Client: The target is a DUF4911 domain-containing protein from an unclassified Erysipelothrix.

Target sequence: MILVSSPLKRDFIVELIDGYEIDGFTFKHEKSEGMKLFFSTNKPEELDKAIRHVKDRIKGSDLGRTLFFQVVAA

Starting nanobody: QVQLQESGGGLEQPGGSLRLSCATSGVLSSLNLVGWYRQAPGKQRELVATFTSQGYTHYADFVEGRFTISRDNAKNTVYLQMNGLRPEDTAVYYCHAVKFDPSILEFVEYWGQGTQVTVSS

Modelled complex:
Amino acid sequence: MILVSSPLKRDFIVELIDGYEIDGFTFKHEKSEGMKLFFSTNKPEELDKAIRHVKDRIKGSDLGRTLFFQVVAA
Amino acid sequence: QVQLQESGGGLEQPGGSLRLSCATSGVLSSLNLVGWYRQAPGKQRELVATFTSQGYTHYADFVEGRFTISRDNAKNTVYLQMNGLRPEDTAVYYCHAVKFDPSILEFVEYWGQGTQVTVSS
Repeated sequence: MILVSSPLKRDFIVELIDGYEIDGFTFKHEKSEGMKLFFSTNKPEELDKAIRHVKDRIKGSDLGRTLFFQVVAA
Repeated sequence: QVQLQESGGGLEQPGGSLRLSCATSGVLSSLNLVGWYRQAPGKQRELVATFTSQGYTHYADFVEGRFTISRDNAKNTVYLQMNGLRPEDTAVYYCHAVKFDPSILEFVEYWGQGTQVTVSS
């Protein structure tokens, strides 16, 4: 599981990450709990790379670059 | 522990203005987010405006340029200038802050007691 914690714009983050594909990785939104957004990946054995892809996807967007958030393994 | 104290609420006429203040008990610039939420009777609490530690501001769509968030780091105070007030702006306005706690890897929220804003119809 990939945990994205964001005080702001959680619906935007879900839309940005759910169904996203990069370098053979895919991501699926599993649940939300308060500020926490939980995603799965098709490559759980490469979780560190998956986390980097999620971070890069958010920071690479116009809105996401203005957010304060954390991405960690769950 | 961060303590937040709001002031500046009151009764206003449509089209009027109010300035809300939020005094923080700690160093304002150490908070990851600080800003304002509001809650009208029977509605959920909703974001109005917030200011990030990186210097970005975020406003709800309903603000429509009428409100401006600002800060004075020397006074550890955040302001909400509210212009063009409407009856639908009637709510309790809460100061809200968020700080990341690295020891538990969690964002911790802090809330003020609220200040009432009433806009007559």

Consultant: All structures and binding changes here are computed predictions, not measurements.

Client: Numbering sequentially along each chain, what does N32D in the binder's CDR1 do?

Consultant: It is predicted to leave the stability of the complex about the same. Aspartate rests against target F68, as the similarly sized asparagine does. Elsewhere, binder L105 picks up target V72 and binder F107 loses target Q70, among other shifts, with no net benefit. The parent sequence keeps N32.

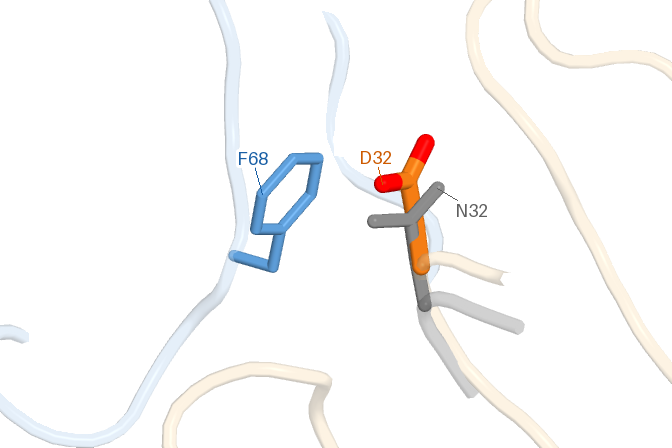
N32D beside target F68, with the old side chain gray, the new one orange and target residues blue. These views use one predicted model apiece and draw its polar contacts as dashes; the discussion ignores those that don't recur across predictions.

Client: What about F107I, in CDR3?

Consultant: This edit is predicted to stabilize the complex, and it enters the parent sequence. Isoleucine keeps phenylalanine's contacts with target S5, M35 and F68 but gives up P7, F69 and Q70. Meanwhile binder L47, H58 and V98 reach target L8, L67 and F68, respectively. The smaller side chain may let the rest of the binder settle more closely.

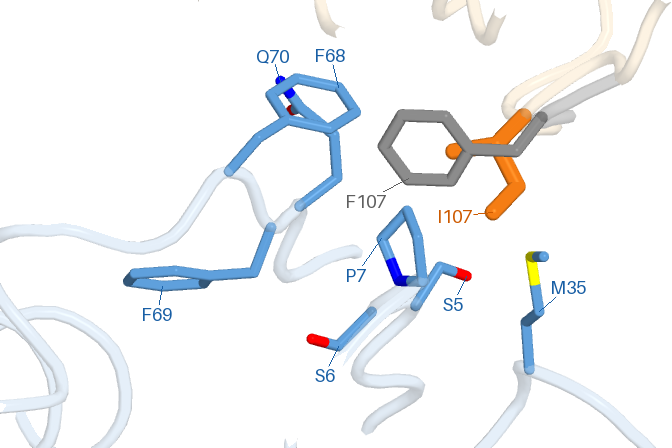
F107I with target S5, P7, M35, F68, F69 and Q70.

Client: And L33Y in CDR1, on that new parent sequence?

Consultant: Predicted stability hardly moves, so L33 stays. Tyrosine retains leucine's contacts with target P7 and L8, reaches F68 and hydrogen bonds to its backbone. However, binder V98 and I107 lose F68, and binder H58 loses target L67, which may cancel the gain.

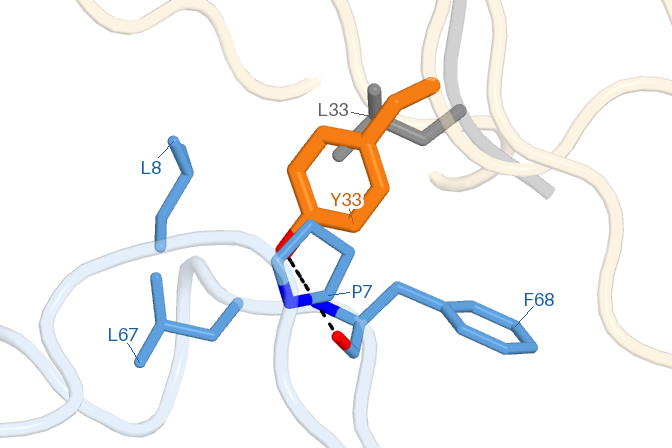
L33Y with target P7, L8, L67 and F68.

Client: How does I107W fare?

Consultant: Tryptophan is predicted to destabilize the complex, and I107 remains. It adds contacts with target P7 and F69 and a hydrogen bond to S5, but the contacts that binder L47, H58 and V98 gain with isoleucine disappear. Both aromatic residues trail isoleucine here, suggesting that a large ring compromises the fit elsewhere.

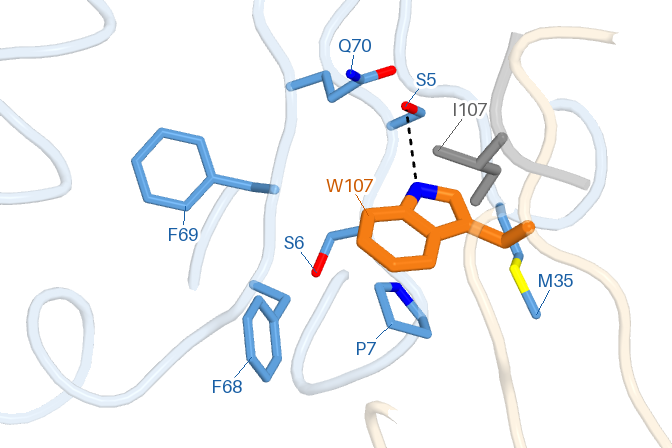
I107W among target S5, P7, M35, F68 and F69.

Client: What happens with L33V?

Consultant: The mutant is predicted to be less stable in complex and is set aside. Valine touches target F68 instead of P7 and L8, while binder V98 loses F68. It is probably too short to reach the nonpolar loop residues that leucine covers.

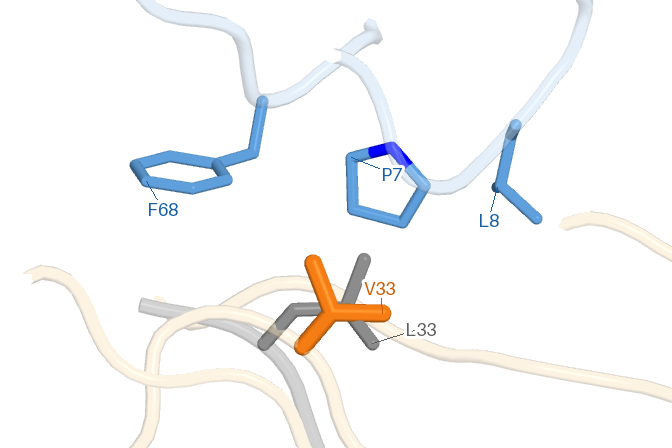
L33V near target P7, L8 and F68.

Client: What does T52L do in CDR2?

Consultant: It is predicted to destabilize the complex greatly, so T52 is kept. Threonine only grazes target T66 and F68, whereas leucine lies against T66. Although new contacts form elsewhere, binder L47, T50 and H58 all lose target L8. The extra bulk may shift the binder off that hydrophobic side chain.

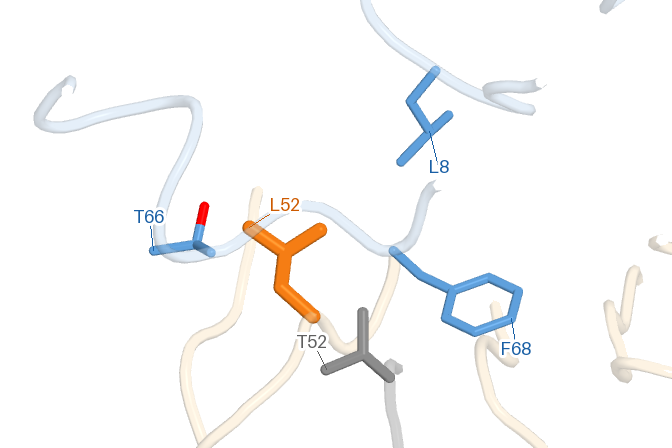
T52L with target L8, T66 and F68.

Client: And Q54A, in the same loop?

Consultant: No real change in stability is predicted. Glutamine just brushes target R65, and alanine makes no lasting contact, so this side chain seems to contribute little. The parent sequence retains Q54.

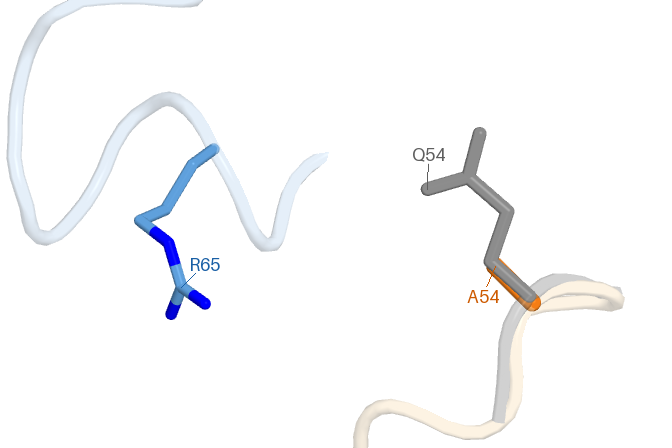
Q54A near target R65.

Client: What comes of H58Y, also in CDR2?

Consultant: The prediction is that it destabilizes the complex, leaving H58 in place. Both rings contact target L8, T66 and L67 and hydrogen bond to T66, and tyrosine adds a bond to that residue's backbone. The contacts don't explain the loss.

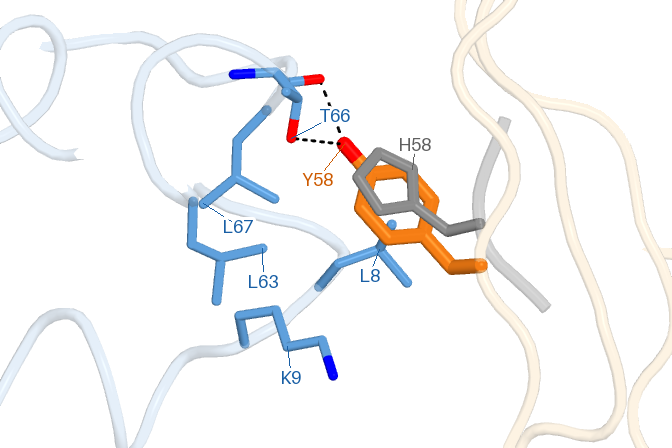
H58Y with target L8, T66 and L67.

Client: How about F100Y in CDR3?

Consultant: It is predicted to be about neutral for stability and isn't carried forward. Either ring lies against target Q70, and the added hydroxyl finds no new partner on the target.

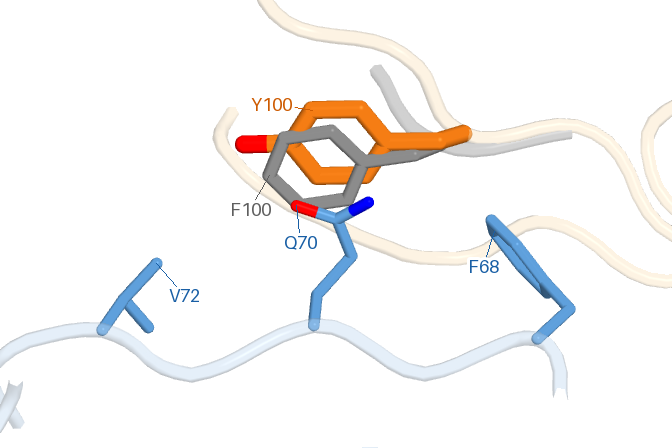
F100Y beside target F68, Q70 and V72.

Client: Back in CDR1, what does N32L do?

Consultant: Leucine is predicted to destabilize the complex severely, so N32 stays. It still meets target F68, but binder H58, V98 and F100 lose target L67, F68 and Q70, respectively. A hydrophobic residue might seem a natural neighbor for phenylalanine, yet this one appears to disturb the surrounding fit.

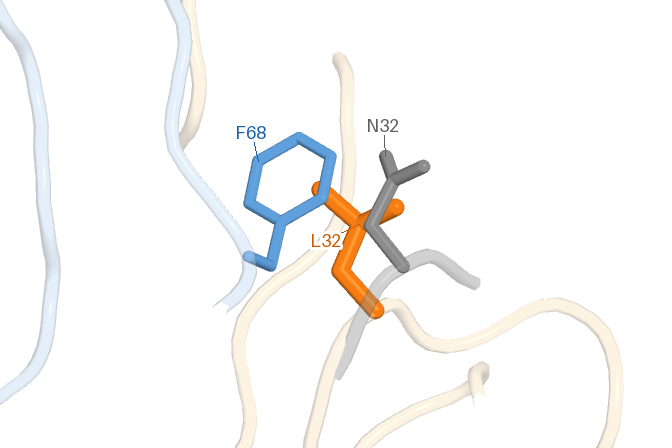
N32L next to target F68.

Client: And N32E?

Consultant: This mutant is predicted to destabilize the complex too, though less sharply, and is dropped. Glutamate keeps the contact with target F68, while binder F100 loses target Q70. Since aspartate is tolerated, extra length is a likelier cause than negative charge.

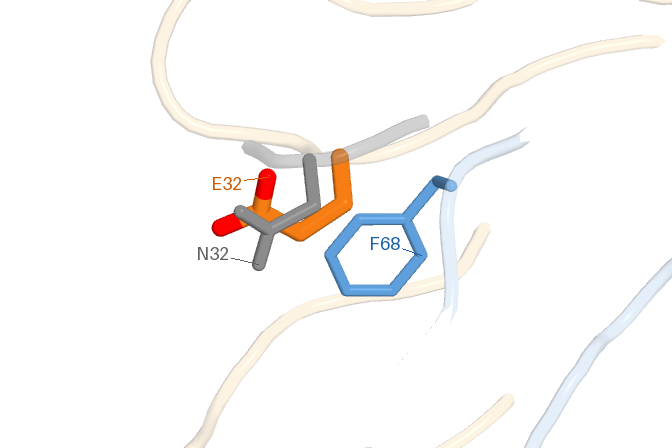
N32E next to target F68.

Client: What is the effect of V98I in CDR3?

Consultant: The complex is predicted to be about as stable as before. Isoleucine preserves valine's contacts with target P7 and F68 and extends to M35. There seems to be room for the extra carbon but little reward, and the parent sequence keeps V98.

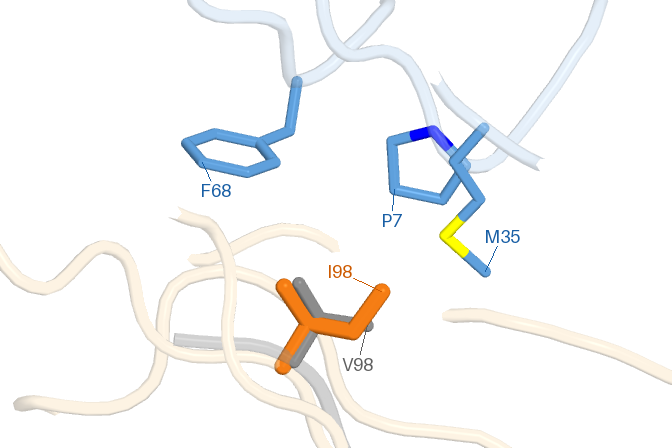
V98I among target P7, M35 and F68.

Client: What about N32W?

Consultant: It is predicted to destabilize the complex greatly and is not adopted. Asparagine sits against target F68, but with tryptophan the binder has no reliable placement, so new contacts can't be assigned. Together with the other edits here, this suggests that the position needs a short polar side chain.

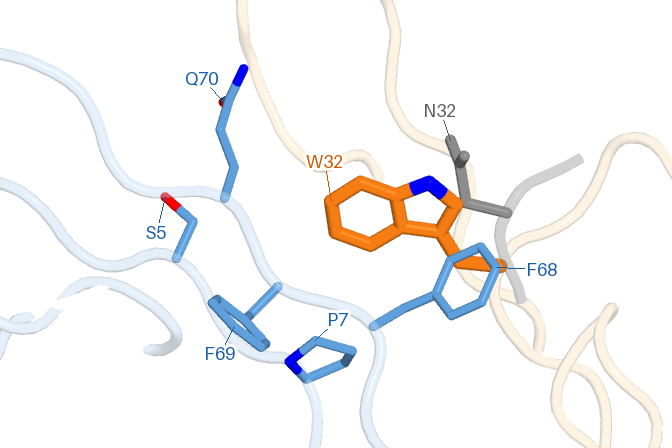
N32W with target S5, P7, F68, F69 and Q70.

Client: How does V98D compare with the parent sequence?

Consultant: A large destabilization is predicted, and V98 stays. The mutant's bound arrangement is too uncertain to describe. Valine lies against target P7 and F68, and burying a carboxylate there would probably cost its hydration without supplying a compensating charge.

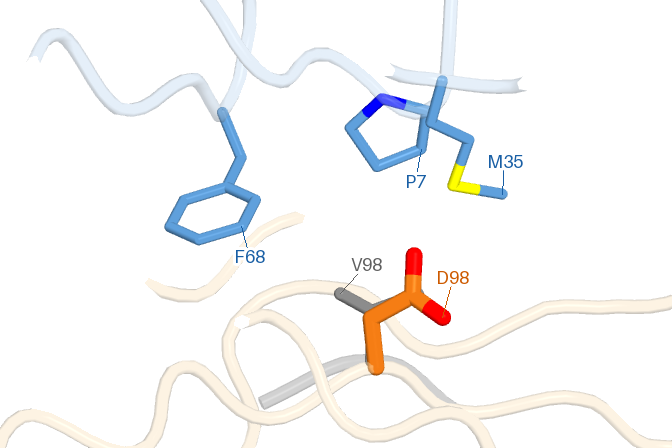
V98D laid onto the earlier design's pose, with target P7, M35 and F68.

Client: And T50R in CDR2?

Consultant: Arginine is predicted to destabilize the complex strongly, so the parent sequence holds on to T50. Threonine touches target L8, while the mutant yields no trustworthy binding geometry. A long, charged side chain is plausibly hard to accommodate beside that leucine.

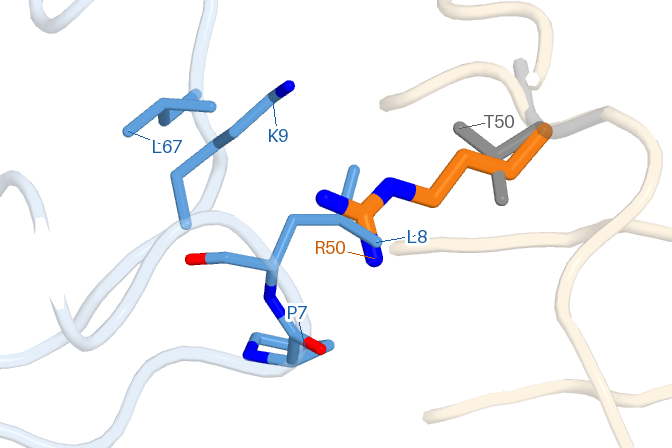
T50R laid onto the earlier design's pose, with target P7, L8, K9 and L67.

Client: What does F100W do?

Consultant: It is predicted to stabilize the complex, and joins F107I in the parent sequence. Tryptophan maintains the contact with target Q70 and also reaches V72. Its larger ring system probably covers more of this strand than phenylalanine or tyrosine can.

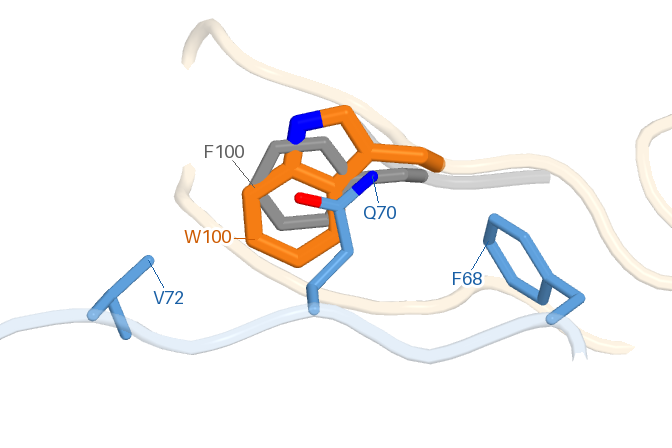
F100W beside target F68, Q70 and V72.

Client: With that in place, what about L33M?

Consultant: Methionine is predicted to stabilize the complex and is carried forward. It holds target P7 and L8 and adds F68, although binder T50 loses target L8 and binder H58 loses target L67. Its flexible chain may bridge these loops without displacing binder V98 and I107 from F68, as happens with tyrosine in the earlier parent sequence.

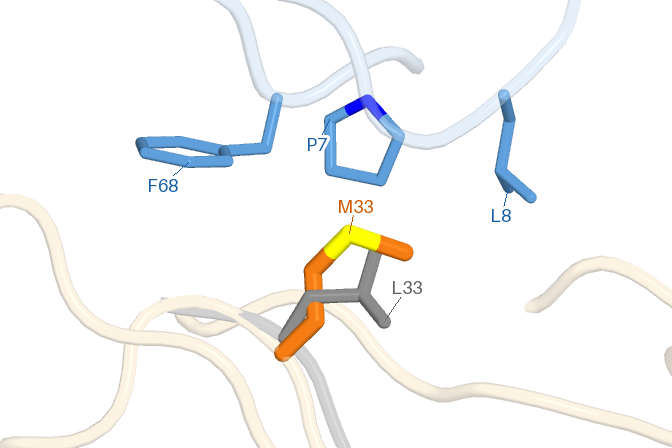
L33M with target P7, L8 and F68.

Client: Which design comes out best overall?

Consultant: The L33M/F100W/F107I mutant. Its complex is predicted to be far more stable than the starting one, and the interface is modelled with confidence.

Final sequence: QVQLQESGGGLEQPGGSLRLSCATSGVLSSLNMVGWYRQAPGKQRELVATFTSQGYTHYADFVEGRFTISRDNAKNTVYLQMNGLRPEDTAVYYCHAVKWDPSILEIVEYWGQGTQVTVSS

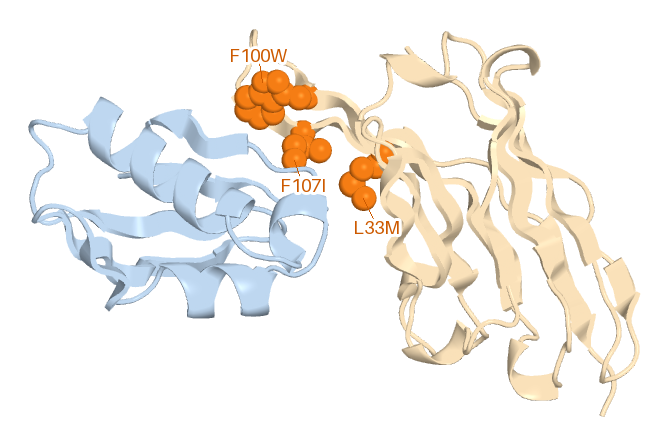
The whole final complex, with the target pale blue, the binder pale orange and the L33M/F100W/F107I side chains as orange spheres.

Client: So what does this target want from a binder?

Consultant: The predictions favor well-fitted nonpolar side chains over target P7, L8, M35 and F68. On the binder, that means flexible methionine at 33, valine or isoleucine at 98, and isoleucine rather than an aromatic ring at 107. A large ring is favored at binder position 100, where tryptophan spans target Q70 and V72, while binder position 32 suits short, polar asparagine or aspartate.

Around these, binder H58 contacts target L8 and hydrogen bonds to the T66 backbone, and is preferred to tyrosine. Binder Y56 and E109 touch target T66 and M35, respectively, and binder E106 forms a salt bridge with target K36, though no edit tests those positions.

The predictions argue against larger residues at binder positions 32 and 52, shortening 33 to valine, and placing aspartate at 98 or arginine at 50. An added contact or hydrogen bond is not enough by itself, so judge each side chain by what happens across the whole interface.